# Shaping a nanobody against an Hsp20 family protein

The target is an Hsp20/alpha crystallin family protein from Actinomycetes: MPAADVSETDAAYIVEIELPGVHREDVDVELDGNELVVTGEVKEKKREGLLRRRTRRVGNFEYRVTLPGDFRPDDVEASLAHGVLTIQVPKAQTTKHSKIEVSESSSK

The starting binder is a nanobody: EVQLQASGGGLVQAGGSLRLSCAASRSSVVILSRGWYRQAPGKQRELVASIRGSGRTIYPDSVKGRFAISRDNAENTVYLQMNSLKPEDTAVYYCNTETFSGRDFWGQGTQVTVSS

Structure prediction before any mutation:
Amino acid sequence: MPAADVSETDAAYIVEIELPGVHREDVDVELDGNELVVTGEVKEKKREGLLRRRTRRVGNFEYRVTLPGDFRPDDVEASLAHGVLTIQVPKAQTTKHSKIEVSESSSK
Amino acid sequence: EVQLQASGGGLVQAGGSLRLSCAASRSSVVILSRGWYRQAPGKQRELVASIRGSGRTIYPDSVKGRFAISRDNAENTVYLQMNSLKPEDTAVYYCNTETFSGRDFWGQGTQVTVSS
């Protein structure tokens, strides 16, 4: 299971997963109910030269996390850069107008 | 599997407008972009508009300023507003979704014909 961090802002859950050497076409992202599931494969590189030491993991990986609360699955963003897959899952806004408009305007 | 249903095509005079709709089925697969492509006879399929989860949009220069993509997440639907239509916009329009890994799901095409 790859190393990962989950953080939370006022607007979103942010999941950062370490996937060094993984190409985006080998990564699947699913959101099943409240569970974020990231699966894929670290493929063995073709190399020029003689392999003298091998310590990198290859093969299939899976990361699962249950996100608290409600969220908007259609607004998910993901990117893979510098060996880190970053997934942004926006929170649902069940009281959007009250939170944005009323608390700032009314309480003054 | 994501099923897509496109509608809204038709015949319109040059300078006119059309609005295309593309409804999508529920899926556990995370969709990172939704968009529209078109293919005119004898030409390759080309991107017309895409929209990401952030709301960021992409348009080629040929339609920029004339076409606008939007979405309604409650109806799981994206729209393409096509304004100032030209005969060169005549094509079959296809809606599309793309996963992070680059898998594509396509709707049936809808014909748009722009007469002079």

The site spans the target's strand residues V27 to D32, E77 to L80 and L85, plus loop residues R24, E25 and P73 to V76. It mixes hydrophobic side chains with many acidic ones. Numbering runs sequentially along each chain, without an antibody scheme.

All structures and binding outcomes here are computed, and none comes from an experiment. Each trial changes the working design, the best nanobody so far, and is compared with it.

## The hydrophobic contacts and their neighbors

Trial 1: what does L32Y do? The binder's L32, in CDR1, rests against target E77 and A78.

Result: predicted affinity is much lower, and the model cannot place the nanobody reliably. Tyrosine may be too bulky for this spot.

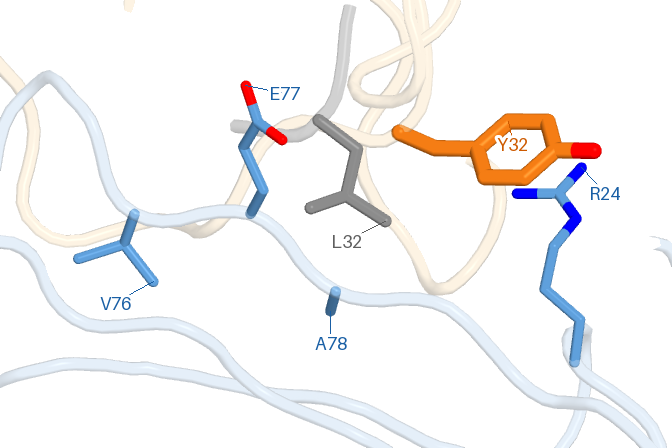
L32Y near target R24, V76, E77 and A78, with the old side chain in gray, the new one in orange and target residues in blue. Only one of the repeated predictions is pictured each time, with dashes for its possible hydrogen bonds; only those that persist from model to model count as bonds in the text.

Trial 2: how does F100L fare? In CDR3, F100 lies against target R24, V27, V29, A78, S79, L80 and L85, with a backbone hydrogen bond to R24.

Result: predicted affinity falls sharply, with no dependable binding pose. Leucine is hydrophobic too, but probably cannot fill this patch as a flat aromatic ring does.

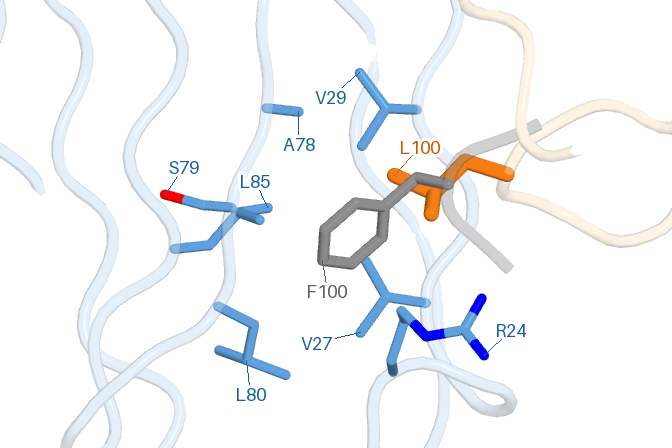
F100L among target R24, V27, V29, A78 and L85.

Trial 3: what about V30L? The binder's V30, in CDR1, forms a backbone-to-backbone hydrogen bond with target V29 and touches V29, E30, L31 and V76.

Result: the pose becomes uncertain and predicted affinity is far lower. Valine branches at its beta carbon, which suits an extended, strand-like backbone. Leucine branches farther out and may fit this pairing poorly.

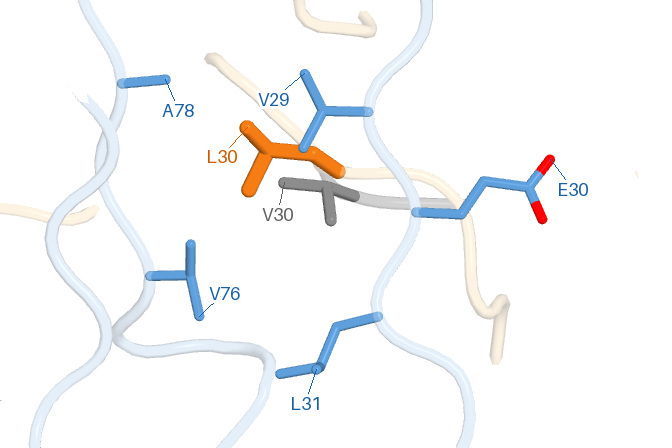
V30L beside target V29, E30, L31 and V76.

Trial 4: what happens with S28L and G53Y together? S28, in CDR1, pairs its backbone with target L31 and touches D32. G53, in CDR2, only grazes target D74 to E77.

Result: a large drop in predicted affinity, without a trustworthy pose. Both changes put bulky, largely nonpolar groups beside acidic residues, and either could be responsible.

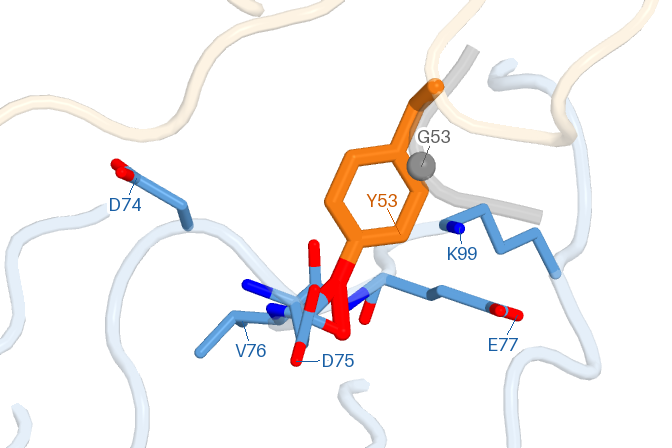
G53Y near target D74, D75, V76 and E77.

Trial 5: how does F100R compare? It puts arginine where the binder's ring meets target V27, V29, A78 and their neighbors.

Result: predicted affinity is lower, and no clear pose emerges. A charged group is probably a poor match for this mostly hydrophobic patch, which also borders the target's positive R24.

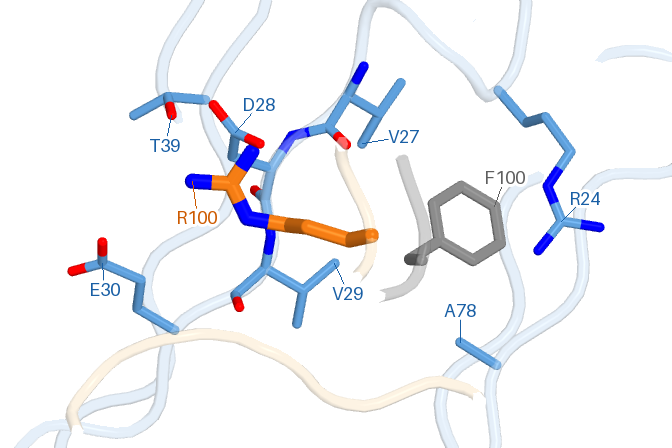
F100R laid onto the earlier design's pose, near target R24, V27, V29 and A78.

## The target's strand and acidic loop

Trial 6: what comes of combining S28K, V30I and G53N? The binder's S28 and V30 pair with the target strand at L31 and V29, while G53 skims the loop around D74.

Result: predicted affinity is higher, and all three changes enter the working design. K28 keeps the backbone bond, touches target E30 and adds a salt bridge to D32. I30, beta-branched like valine, preserves the old contacts. N53 hydrogen-bonds to the backbone of target D74 and V76.

Elsewhere, the binder's R26 gains a salt bridge to target D74, its S54 loses a hydrogen bond to E77, and its R52 sits near the like-charged R24. The new polar bonds plausibly explain the gain, but this trial cannot divide the credit.

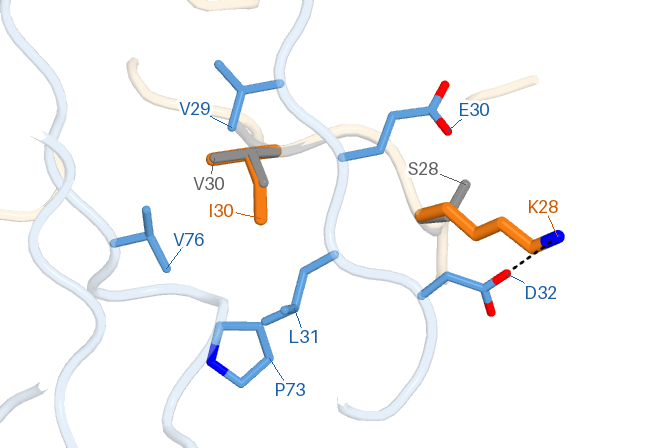
V30I and S28K along target V29, E30, L31 and D32.

Trial 7: what do V29I and R56T do? The binder's V29, in CDR1, touches target E30, while R56, in CDR2, has no lasting contact with the target.

Result: predicted affinity rises, and both changes are kept. I29 only brushes target V29 and E30, and T56 makes no consistent contact, so the contacts do not explain the gain.

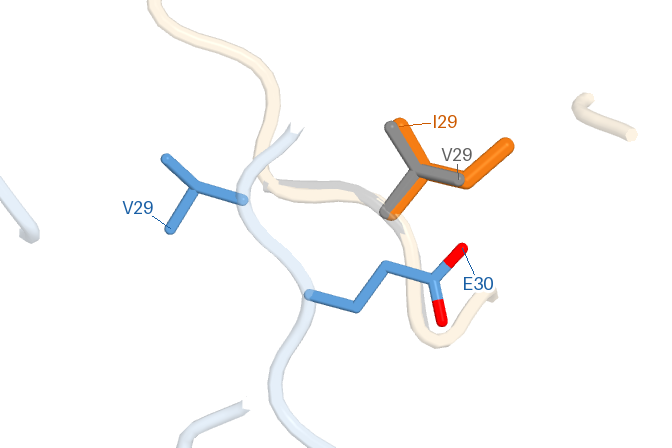
V29I next to target V29 and E30.

Trial 8: what if K28S and I30V restore two starting residues? K28 forms the salt bridge to target D32, and I30 lies against target V29, E30, L31 and V76.

Result: this version has lower predicted affinity. Both backbone bonds survive and S28 hydrogen-bonds to target E30, but the D32 salt bridge disappears. V30 touches target P73 instead of L31, and the framework's R71 loses its bonds to target D74 and D75. The lost charge pairs may matter, though the two changes cannot be separated.

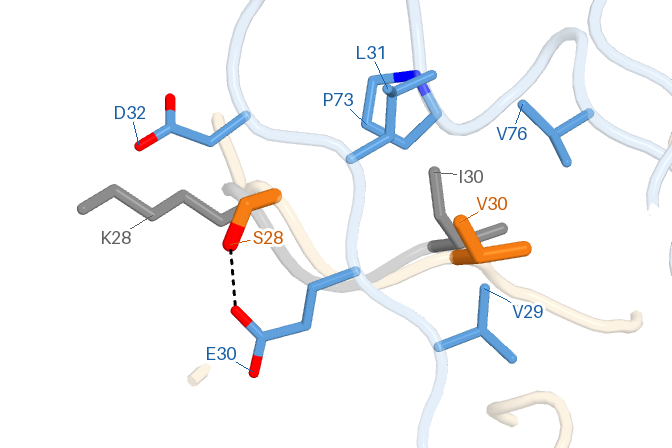
I30V and K28S with target V29 to D32, P73 and V76.

Trial 9: how do K28R and L32Y fare as a pair? K28 bonds with target L31 and D32, while the binder's L32 now only skims R24, V76, E77 and A78.

Result: predicted affinity goes down. R28 retains the backbone bond and salt bridge, and Y32 leans on target R24. The binder's S54 gains a backbone hydrogen bond to E77, but its I30 loses touch with L31 and its N73 with D74. Trial 1 makes tyrosine the likelier culprit, although arginine is not tested alone.

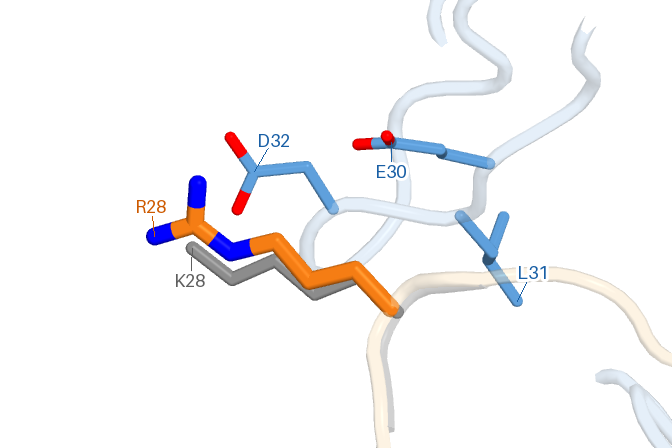
K28R beside target E30, L31 and D32.

Trial 10: what follows from I30Y, L32Y and F100W? I30 lines the target strand, L32 sits loosely near A78, and F100 covers the patch around V27 and V29.

Result: predicted affinity is much lower, and the model settles on no reliable pose. Three larger side chains may crowd the interface. L32Y is already unfavorable in trial 1, so the effect of each other change remains unclear.

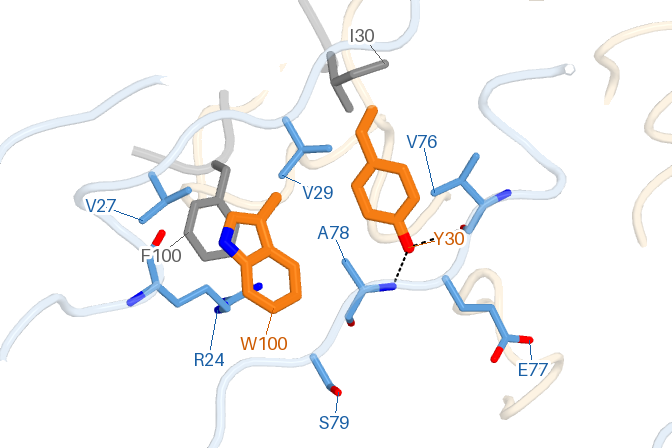
F100W and I30Y near target R24, V27, V29, V76 and A78.

Trial 11: what does K28T do alone? It replaces the lysine that pairs with target L31 and forms a salt bridge to D32.

Result: lower predicted affinity. T28 keeps the backbone bond, touches L31 and D32 and hydrogen-bonds to E30, which the binder's I29 now also touches. The salt bridge is gone, however. As in trial 8, a neutral hydrogen bond seems a poor substitute for charge here.

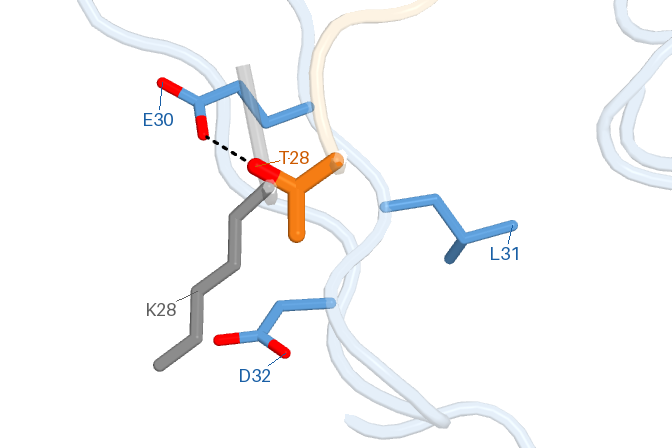
K28T beside target E30, L31 and D32.

## The rim of the interface

Trial 12: how does L32I compare? The binder's leucine makes only glancing contact with target R24, V76, E77 and A78.

Result: predicted affinity is higher, and I32 joins the working design. It merely grazes target R24, while the binder's K28 picks up contact with E30. Beta branching may help hold CDR1 in shape, but the contacts alone offer little explanation.

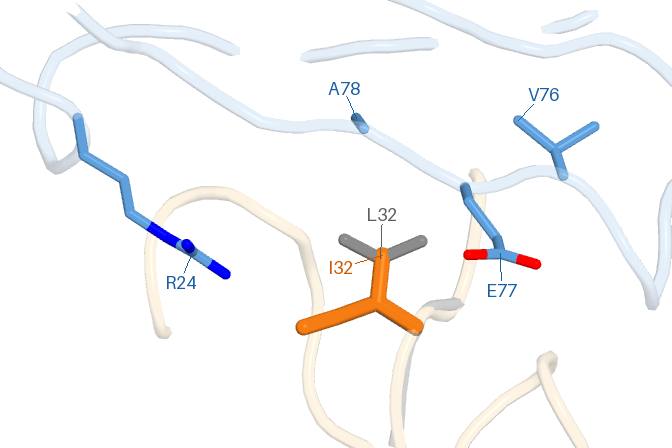
L32I near target R24, V76, E77 and A78.

Trial 13: what about I58N? This CDR2 isoleucine has no persistent contact with the target.

Result: predicted affinity is essentially unchanged, and the working design keeps I58. Asparagine does not engage the target either, which probably explains the indifference.

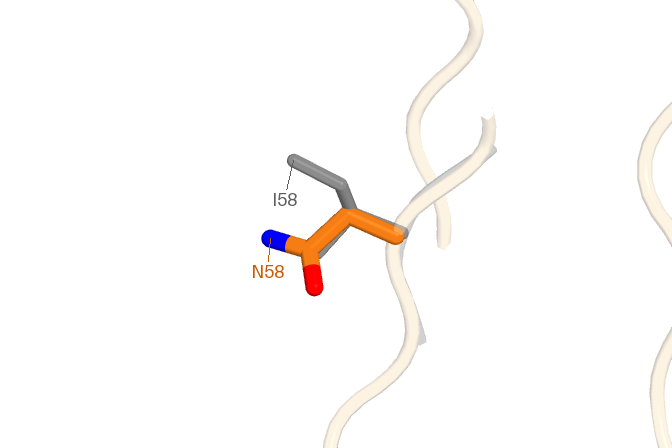
I58N, with no target residue close enough to draw.

## CDR3 and the binder's arginines

Trial 14: what do R52M and S101H do together? R52, in CDR2, lies near the target's like-charged R24. S101, in CDR3, touches target E25 and hydrogen-bonds to D28.

Result: predicted affinity drops steeply, leaving no credible pose. Any relief from repulsion is apparently outweighed. Histidine may not fit where serine does, or R52 may play a role its contacts do not reveal.

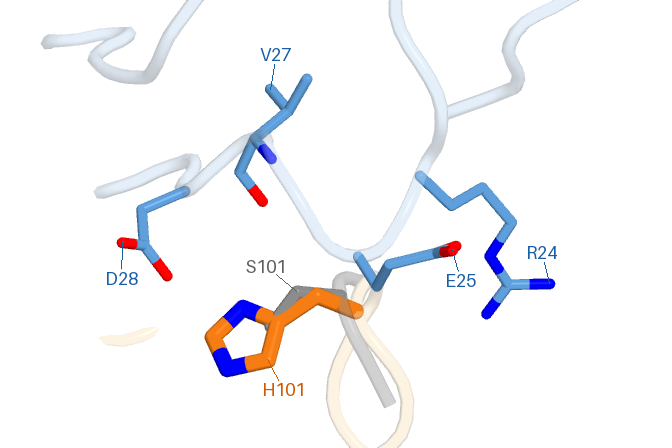
S101H near target R24, E25, V27 and D28.

Trial 15: what is the effect of R34K with F100D? R34, in CDR1, forms a salt bridge with target D74, and F100 covers the hydrophobic patch.

Result: far lower predicted affinity, with the pose unresolved. Lysine preserves the positive charge, whereas aspartate swaps a ring for a small charged group that is costly to bury. F100D is the likelier cause, though it is not isolated.

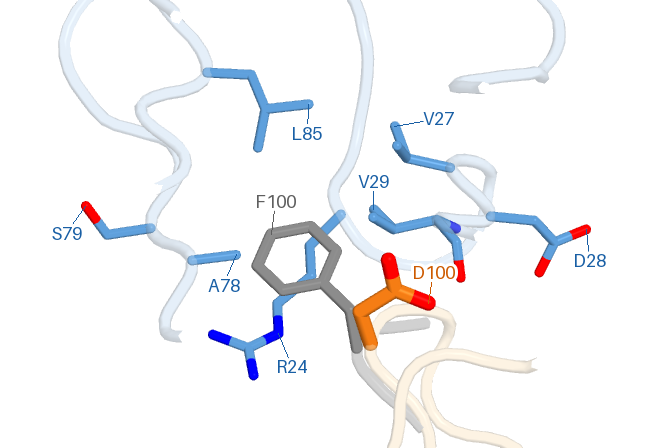
F100D laid onto the earlier design's pose, near target R24, V27, V29 and L85.

Trial 16: what happens when R52Q accompanies F100D? These replace the arginine near target R24 and the ring against V27, V29, A78 and L85.

Result: again predicted affinity is much lower and the placement uncertain. Sharing F100D with trial 15 points toward loss of the ring, and leaves the effect of R52Q unknown.

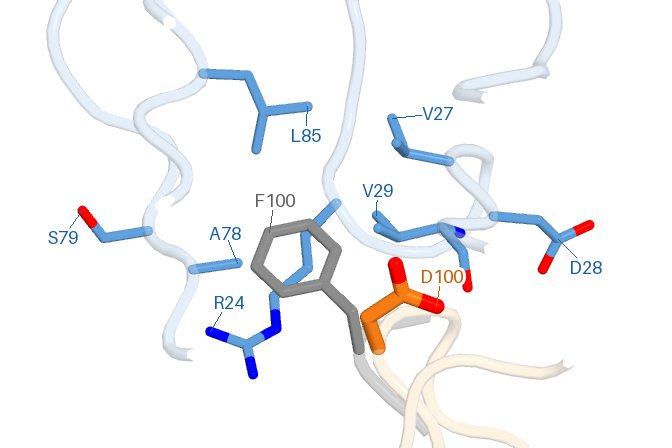
F100D laid onto the earlier design's pose, with target V27, D28, V29, A78 and S79.

## The whole interface

The best design is the one from trial 12: EVQLQASGGGLVQAGGSLRLSCAASRSKIIIISRGWYRQAPGKQRELVASIRNSGTTIYPDSVKGRFAISRDNAENTVYLQMNSLKPEDTAVYYCNTETFSGRDFWGQGTQVTVSS

It carries S28K, V29I, V30I, L32I, G53N and R56T. Its predicted affinity is far higher than the starting nanobody's, and its interface is modelled with confidence.

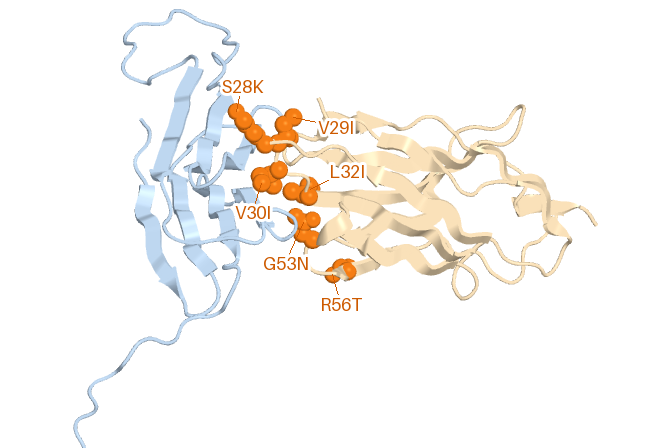
The final complex, with the target in pale blue, the binder in pale orange and the changed side chains as orange spheres.

## What this target wants

The predictions favor phenylalanine at binder position 100, covering the patch around target V27, V29, A78 and L85. They also favor CDR1 pairing its backbone with target V29 and L31, using lysine at 28 to reach D32 and a beta-branched residue at 30. Isoleucine is preferred at 32, despite its slight contact.

In the favored model, polar groups meet the target's acidic residues. The binder's R26, R34 and R71 form salt bridges with D74 or D75, N53 and N73 hydrogen-bond to that loop, and S101 and R103 engage D28. These roles are not tested individually, nor are the benefits of I29 and T56.

The predictions argue against leucine or charged residues at 100, leucine at 30, tyrosine at 32 and giving up the positive charge at 28. Bulky aromatics at 30, 53 and 100, and histidine at 101, also deserve caution, though they appear only in combinations.